Designing a minibinder against a flagellar protein

The target is a flagellar protein from Bacillaceae.

Target sequence: MTFAELIHLLRTHAELHESLLVLARRKTEVLKKNDIEALSALLADEQKHLFAIRQLEERRRRWLKEVLGDETATVAQCEAMAKGKEREELRECRERLKQAVNAVAEANELNRQLIEQSLQFVTAMIETFTPTPSTYSRTQDYTPPPDRPLFESKA

Starting binder: MTFAELAARLAEFIRRGGLSPEERKQLFLRFFLAVSGEFNDDDYDYFLRVYEELVPDSEPAIEGIRAYRDALRAAR

In silico complex, binder last:
Amino acid sequence: MTFAELIHLLRTHAELHESLLVLARRKTEVLKKNDIEALSALLADEQKHLFAIRQLEERRRRWLKEVLGDETATVAQCEAMAKGKEREELRECRERLKQAVNAVAEANELNRQLIEQSLQFVTAMIETFTPTPSTYSRTQDYTPPPDRPLFESKA
Amino acid sequence: MTFAELAARLAEFIRRGGLSPEERKQLFLRFFLAVSGEFNDDDYDYFLRVYEELVPDSEPAIEGIRAYRDALRAAR
Repeated sequence: MTFAELIHLLRTHAELHESLLVLARRKTEVLKKNDIEALSALLADEQKHLFAIRQLEERRRRWLKEVLGDETATVAQCEAMAKGKEREELRECRERLKQAVNAVAEANELNRQLIEQSLQFVTAMIETFTPTPSTYSRTQDYTPPPDRPLFESKA
Repeated sequence: MTFAELAARLAEFIRRGGLSPEERKQLFLRFFLAVSGEFNDDDYDYFLRVYEELVPDSEPAIEGIRAYRDALRAAR
């Protein structure tokens, strides 16, 4: 039994996450500049990477089912079954992929915080300089707030 | 605060003046980038109309906003 195909899939998966990290860091700069045109291109590239990752995950599950009879087998389990060079290559791939996934998550969290800070800034500025409509308008034409919130709660 | 309330207050703030065309553009785009993830189609149409009204030389940004919307829709 050879793990060559699994090693290839894992290397490609790690490379895609490392490329996603470059996109996430580029997104940080684009958000700072409010460059909507650059952001739309980044989102398109991001979606292509996510699609390719989903395809790699499907190929890995298929390989695990066909070769090991267990599509839920972990990379750590495959590493334990492998010997010599293939064991070391699987360990390296697993560590590389884990590091890349974690780095992407950290970069995405930074970008989420920047977006939230931007909204807080805009909201605070508007509330400071454009208070709610005048009392005369409210007493003569009372309108309740719209039901749809500006933001939906996120899990 | 709701989208309609915040958008109306942002538009009123910009109409009162004191902002350069570039400052208007940056404020609108910052707002858009912060909230557009929650936009429905009517929210996009409303935002594009207000942006075109209040920010001069708006066409390049409008094209970018449409491309961004299309990219988000393709991702669904």

All structures and binding effects described here come from prediction, and none from laboratory measurement.

Carrying p.Phe3Val, p.Arg9Ala and p.Ala34Leu, the first mutant is predicted to bind worse than the starting design. The mutations trim two side chains in helix 1 and enlarge one in helix 2. Neither design can be placed reliably on the target, so contacts offer no explanation. The starting design remains the running best.

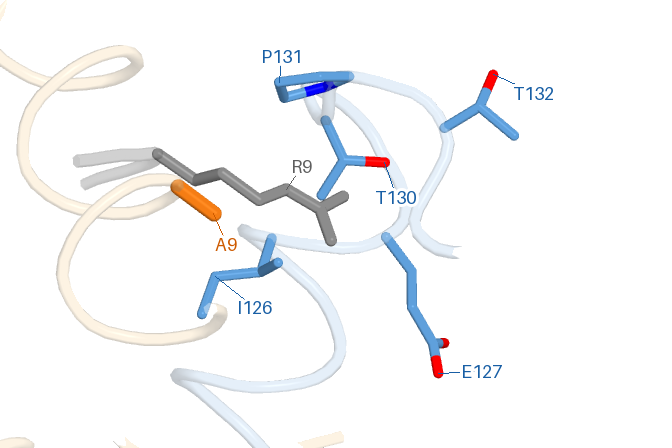
The binder's p.Arg9Ala, old side chain gray and new orange, with target Ile126, Glu127 and Thr130 in blue. Each close-up shows one of several predicted models, with close polar atoms joined by dashes; the text goes by what most predictions agree on, which may be fewer bonds.

The modeled complex suggests that p.Gly17Ser with p.Ala75Arg tightens binding, and this mutant becomes the running best. A definite pose now emerges. Arg75, in binder helix 4, lies against target Leu43 and Gln47 and forms a salt bridge with target Glu46, while Ser17 in helix 1 finds no regular partner. Arginine's long, charged side chain may anchor the helix, but the two contributions cannot be separated.

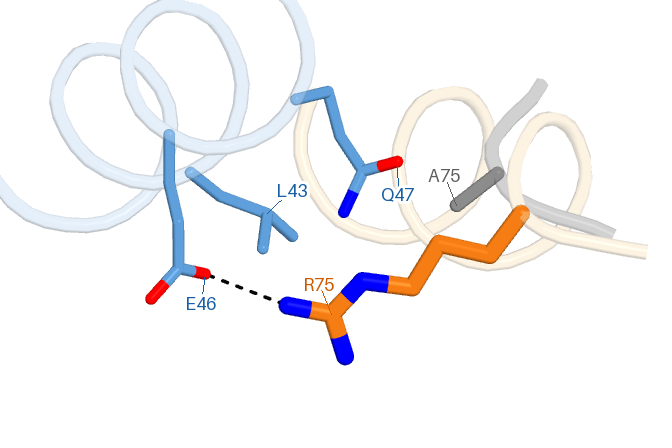
The binder's p.Ala75Arg with target Leu43, Glu46 and Gln47.

Basically, p.Ala71Glu pushes predicted binding sharply downward. Ala71, in binder helix 4, rests on target Leu43, and with glutamate the pose becomes uncertain. In this arrangement, a charge probably sits poorly against the hydrophobic leucine. The mutation is dropped.

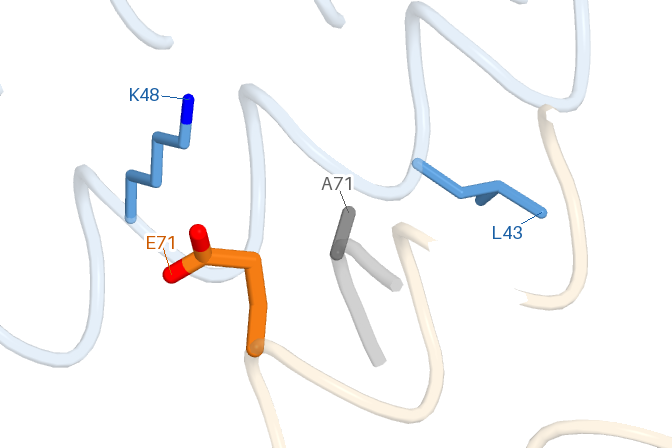
The binder's p.Ala71Glu with target Leu43 and Lys48.

A change is made to binder helix 3: p.Tyr44Trp. The predicted outcome is a large improvement, and the mutation is kept. Neither ring touches the target consistently, so the effect is presumably indirect. The binder repositions, with Glu22 and the Gln26 backbone gaining hydrogen bonds to target Asn34. An earlier Gln26 bond to that residue disappears, and binder Leu33 and Tyr68 leave target Ile36.

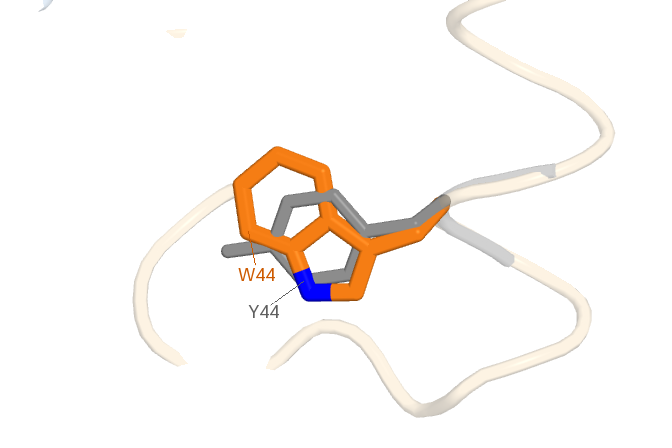
The binder's p.Tyr44Trp, with the old binder laid onto the new pose and no target residue close enough to draw.

Carrying p.Arg75Gln, the binder is expected to bind far worse than the running best, so arginine stays. Arg75 now hydrogen-bonds to target Gln47 and, through its backbone, to target Arg54, despite the nearby like charge. Glutamine merely leans on Gln47. The pose moves, separating binder Phe32 from target Ser40 and binder Tyr68 from target Ala44. Arginine's reach may matter more than the repulsion.

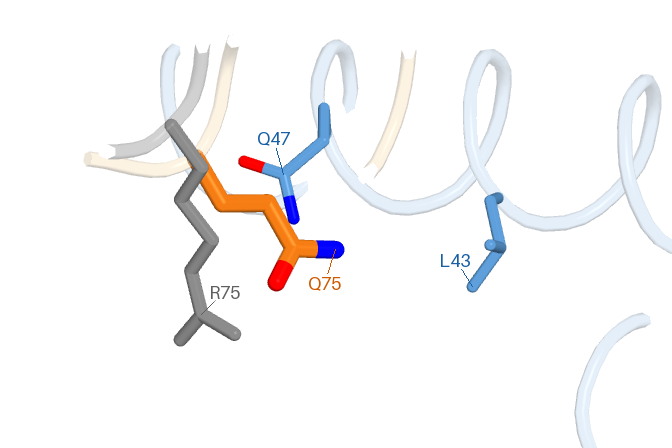
The binder's p.Arg75Gln with target Leu43 and Gln47, the old binder laid onto the new pose.

The modeled complex suggests that p.Glu22Pro, in helix 2, greatly loosens binding. Proline keeps the backbone hydrogen bond to target Asn34 but cannot supply glutamate's side-chain bond. The binder shifts, and its Phe31 and Val35 lose target Val122 and Leu119, respectively. The missing polar group or the stiffer backbone could be responsible, and Glu22 is retained.

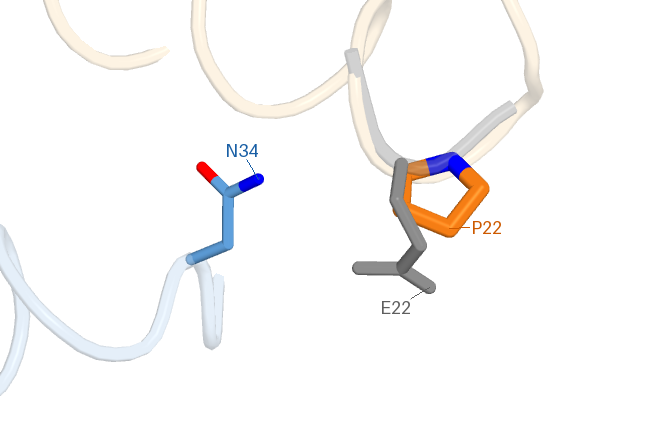
The binder's p.Glu22Pro with target Asn34, the old binder laid onto the new pose.

Basically, p.Phe13Tyr sends predicted binding steeply downward and is discarded. Both rings, in binder helix 1, lie against target Met125 and Phe129. Elsewhere, binder Val35 loses target Leu119, and binder Arg75 loses its backbone bond to target Arg54. The added hydroxyl may be awkward beside hydrophobic neighbors, though the local contacts do not explain so large a drop.

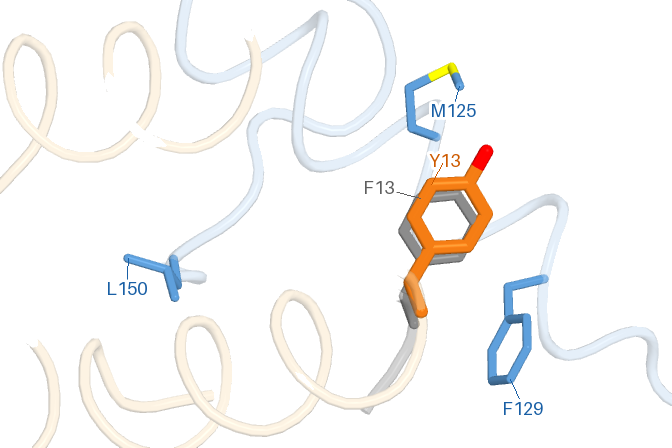
The binder's p.Phe13Tyr with target Met125, Phe129 and Leu150.

Two changes are made to the binder: p.Phe13Val and p.Ala34Phe. The computed outcome is a large decline, and neither is kept. Previously binder Phe13 meets target Met125 and Phe129, and binder Ala34 meets target Leu119. The mutant has no dependable placement. A ring at 34 might crowd the leucine, but the paired mutations leave the cause open.

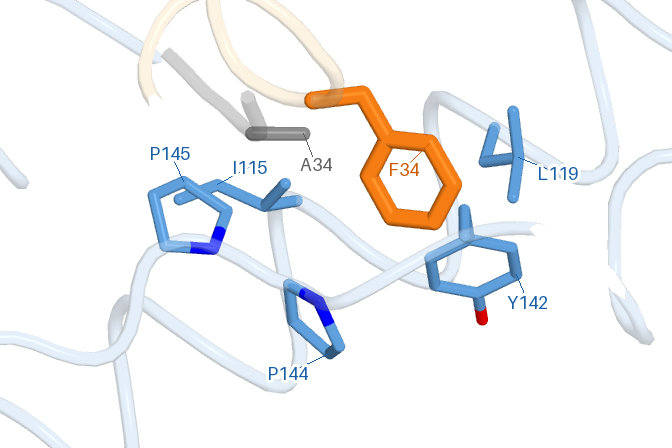
The binder's p.Ala34Phe with target Ile115, Leu119 and Tyr142.

Carrying p.Arg16Ile, p.Leu27Ile and p.Tyr68Ser, the binder is predicted to bind far worse, and all are dropped. In the running best, Arg16 has no lasting contact, Leu27 touches target Phe121, and Tyr68 in helix 4 covers target Ser40, Leu43 and Ala44. The mutant's pose is unresolved. Serine cannot cover the same surface, although the other mutations may share the blame.

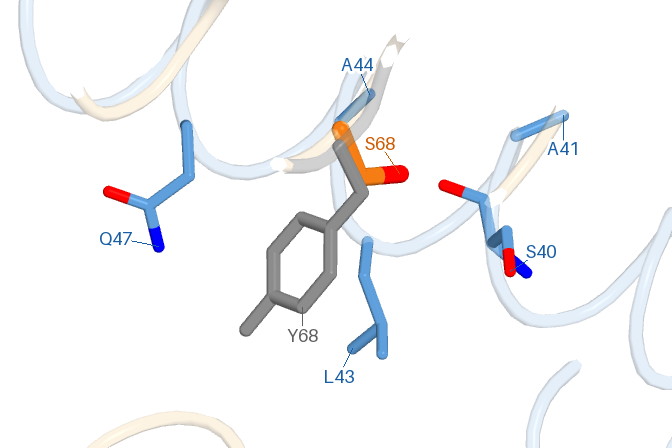
The binder's p.Tyr68Ser with target Ser40, Leu43 and Ala44, the mutant laid onto the earlier pose.

The modeled complex suggests that p.Gly37Glu, in helix 2, loosens binding considerably, so glycine stays. Neither residue engages the target, yet the pose changes. Binder Leu27 trades target Phe121 for Met125, and binder Leu29 loses target Asp35 and Leu39. New hydrogen bonds from binder Arg9 to target Thr132 and from the binder's Gly64 backbone to target Ser40 evidently do not compensate. Glycine may permit a backbone shape that glutamate resists.

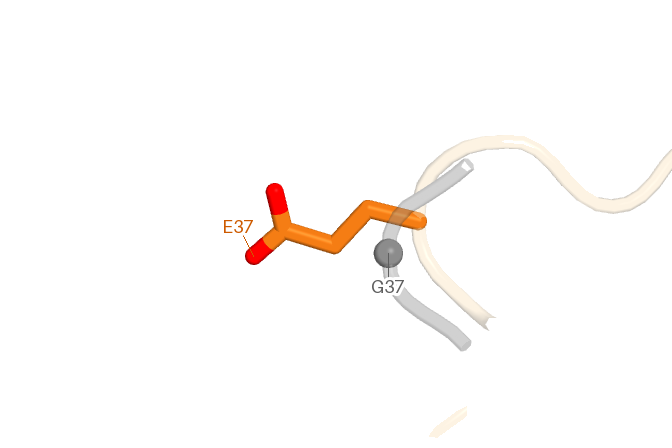
The binder's p.Gly37Glu, with the old binder laid onto the new pose and no target residue near enough to show.

Basically, p.Leu27Phe drives predicted binding far downward and is set aside. Leu27, in binder helix 2, fits against target Phe121, whereas phenylalanine leaves the complex without a clear arrangement. Both are hydrophobic, so the larger, rigid ring is the likely difficulty.

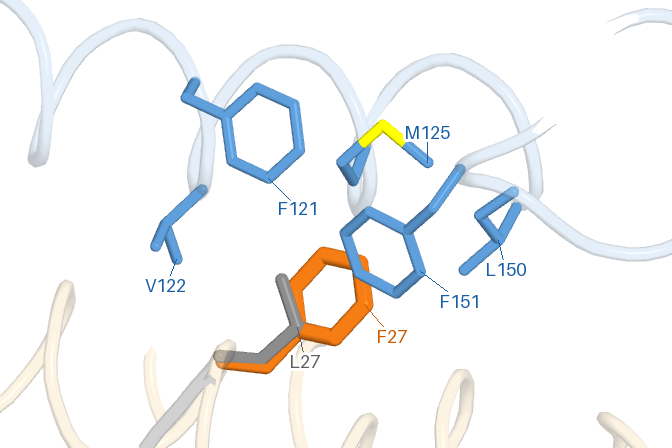
The binder's p.Leu27Phe with target Phe121, Val122 and Met125, the mutant laid onto the earlier pose.

Three changes are made to binder helix 2: p.Lys25Arg, p.Phe28Met and p.Leu33Thr. The predicted result is a large decline, and none is carried forward. Positions 25 and 28 lose glancing contacts with target Asn34 and Ile36. Leu33 nestles among target Leu31, Leu39 and Ile115, but the shorter, polar threonine reaches only Leu39, a plausible part of the cost. The pose also moves, breaking binder Glu22's bonds to target Asn34.

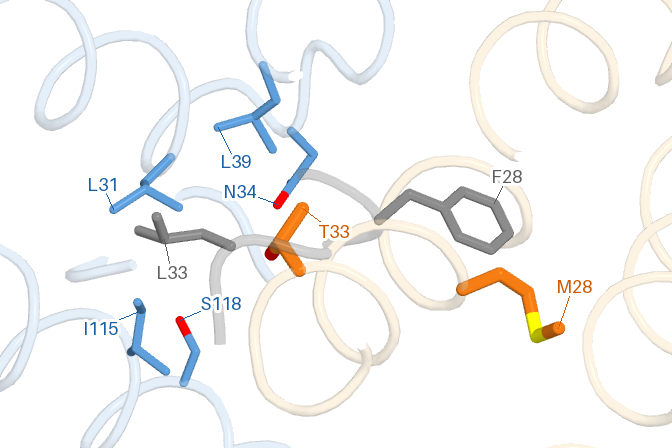
The binder's p.Leu33Thr and p.Phe28Met with target Leu31, Asn34, Leu39 and Ile115.

Carrying p.Gln26Met and p.Ile65Val, the binder is expected to bind much worse, and the running best stands. Before mutation, the Gln26 backbone bonds to target Asn34, and Ile65 in helix 4 touches target Ile36. Afterward no trustworthy pose remains. Methionine lacks the polar amide and valine has less reach, and either could matter.

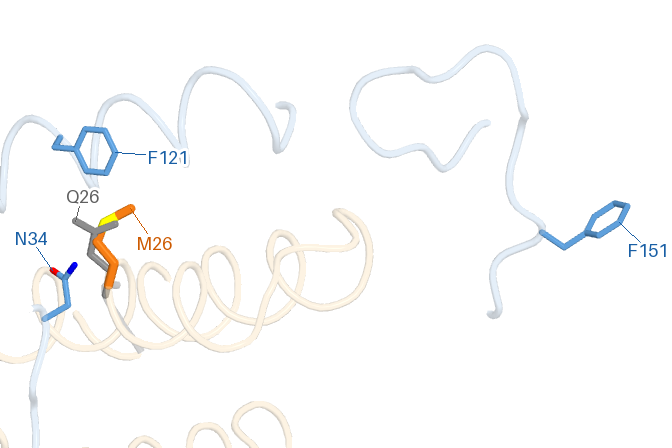
The binder's p.Gln26Met with target Asn34, Phe121 and Phe151.

The modeled complex suggests that p.Ser17Met, p.Pro60Val and p.Tyr68Lys together weaken binding greatly, so they are discarded. Ser17 has no regular partner and Pro60 only grazes target Glu37, while Tyr68 spans target Ser40, Leu43 and Ala44. The mutant cannot be positioned with confidence. Replacing that ring with a flexible, charged chain is a likely cause, though it is not isolated.

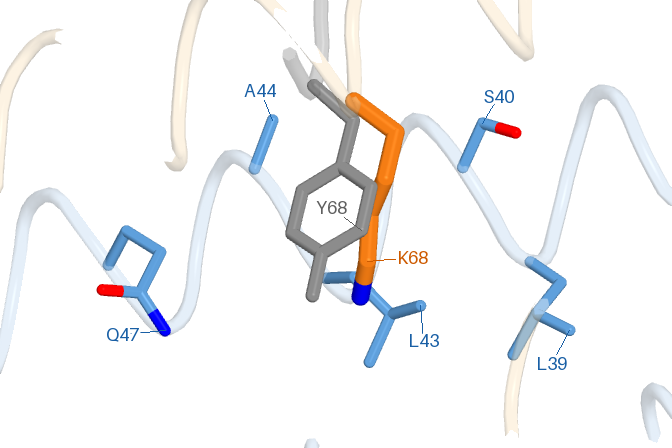
The binder's p.Tyr68Lys with target Ser40, Leu43 and Ala44, the mutant laid onto the earlier pose.

Basically, p.Ala71Glu, tried on the present running best, pushes predicted binding upward and is kept. Ala71 now faces target Ala44 rather than Leu43. With a further shift in pose, glutamate touches both target Ala44 and Lys48. The positive lysine may welcome an acid, although no salt bridge appears. The mutation was costly before p.Tyr44Trp moved the binder, so its value seems to depend on the surface it faces.

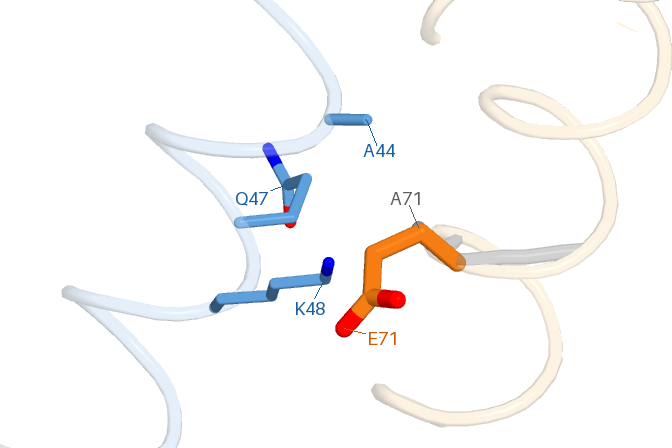
The binder's p.Ala71Glu with target Ala44, Gln47 and Lys48, the old binder laid onto the new pose.

The binder receives p.Phe13Ala, p.Glu23Trp and p.Leu48Ile. The computed outcome is an improvement, giving a new running best. In helix 2, Glu23 has no steady partner, whereas Trp23 lies against target Phe121 and loop residues Pro145, Pro146, Asp147 and Pro149, and hydrogen-bonds to the Pro146 backbone. Prolines make good partners for a flat aromatic ring. Ala13 only brushes the target patch that Phe13 occupied, and position 48 stays out of the interface.

As the pose adjusts, binder Arg9 and Arg16 reach target Thr130, and binder Ser17 reaches target Phe129. Tryptophan may add surface while alanine lets helix 1 settle, but neither can be credited alone.

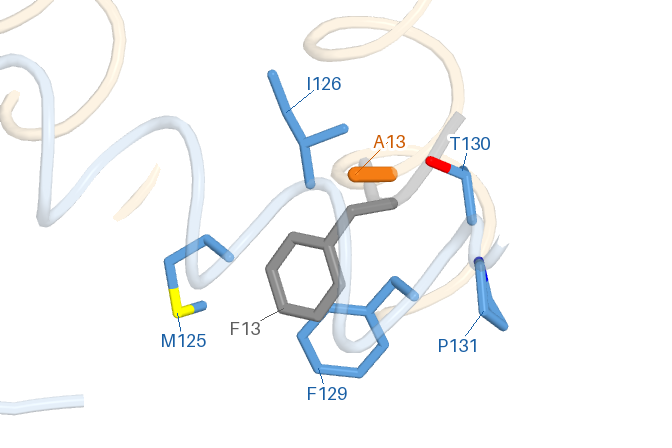
The binder's p.Phe13Ala with target Met125, Ile126, Phe129 and Thr130.

Carrying p.Tyr68Trp, the binder is predicted to bind far worse, so tyrosine stays. Tyr68 still covers target Ser40, Leu43 and Ala44, but with tryptophan no convincing pose is found. The double ring is probably too bulky for this stretch of target helix.

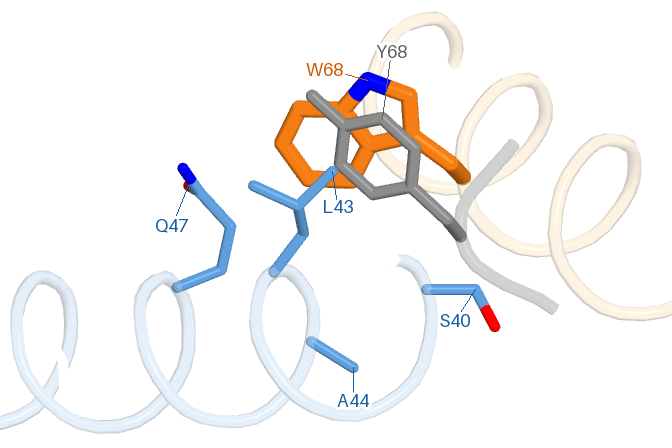
The binder's p.Tyr68Trp with target Ser40, Leu43, Ala44 and Gln47.

The modeled complex suggests that p.Arg30Val with p.Ala34Met loosens binding markedly, and both are dropped. Arg30, in helix 2, hydrogen-bonds to target Ser118 and lies along target Phe121. Valine touches target Ser118, Leu119 and Val122 but gives up the bond and the ring contact. Met34 meets target Leu119 as alanine does. Helix 1 contacts rearrange, and binder Glu22 loses its backbone bond to target Asn34. Either the lost arginine or crowding at 34 could explain the result.

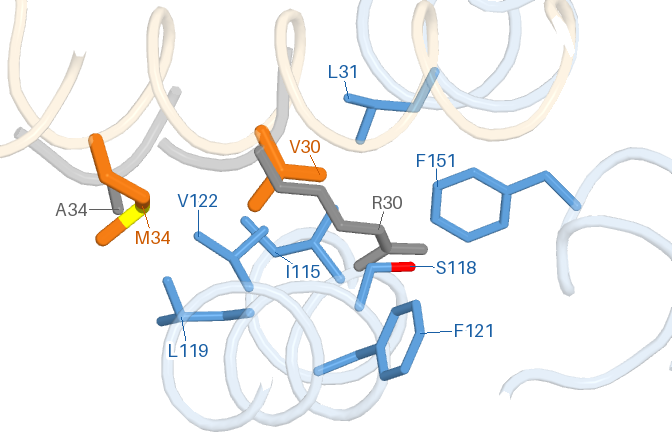
The binder's p.Arg30Val and p.Ala34Met with target Ser118, Leu119, Phe121 and Val122.

Basically, p.Tyr68Leu pushes predicted binding far downward and is not kept. Leucine retains target Leu43 and Ala44 but misses Ser40. Farther away, binder Glu22 loses its bonds to target Asn34, and binder Gln26 its bond to the target's Leu31 backbone. Since serine, lysine and tryptophan also appear in weaker mutants, tyrosine's particular size and shape seem to matter.

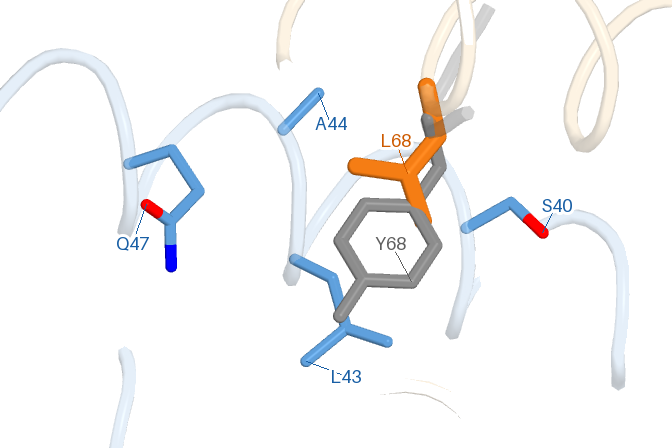
The binder's p.Tyr68Leu with target Ser40, Leu43, Ala44 and Gln47.

The best design overall carries p.Phe13Ala, p.Gly17Ser, p.Glu23Trp, p.Tyr44Trp, p.Leu48Ile, p.Ala71Glu and p.Ala75Arg. It is predicted to bind far better than the starting design, with a confidently modeled interface.

Final binder: MTFAELAARLAEAIRRSGLSPEWRKQLFLRFFLAVSGEFNDDDWDYFIRVYEELVPDSEPAIEGIRAYRDELRARR

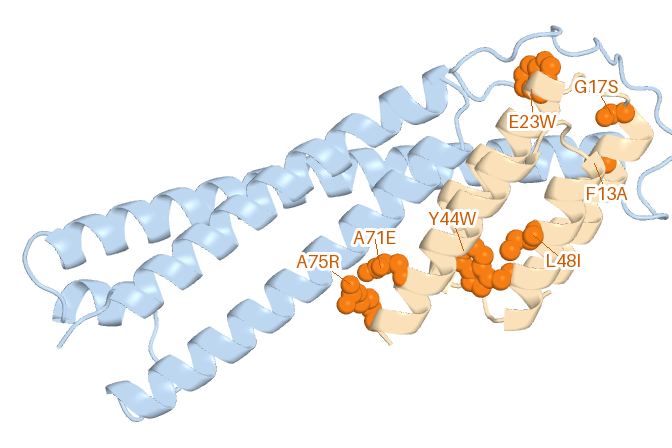
The final complex, with the target pale blue, the binder pale orange and side chains that differ from the start as orange spheres.

For this target, the predictions favor a binder whose helix 2 supplies well-fitted hydrophobic side chains. Leu29, Phe32 and Leu33 cover the target's Leu31, Ile36, Leu39 and Ile115, while Leu27, Phe31 and a small Ala34 meet the target helix running from Leu119 to Met125. Binder Trp23 extends this surface to the target's proline-rich loop. Polar groups complete the fit, with binder Glu22 and Gln26 at target Asn34 and binder Arg30 at target Ser118.

On one flank, the predictions favor tyrosine at binder position 68, glutamate at 71 when it faces target Lys48, and arginine at 75, which finishes against target Phe51. On the other, binder Leu6 and Leu10 meet target Ile126 and Arg9 forms a salt bridge with target Glu127, with alanine accommodated at 13. Away from direct contact, they favor tryptophan at binder position 44 and glycine at 37. They argue against proline at 22, tyrosine at 13, phenylalanine at 27, glutamine at 75 and any tested replacement of Tyr68. Bulk at 34 and threonine at 33 also look unfavorable, though these are tested only alongside other mutations.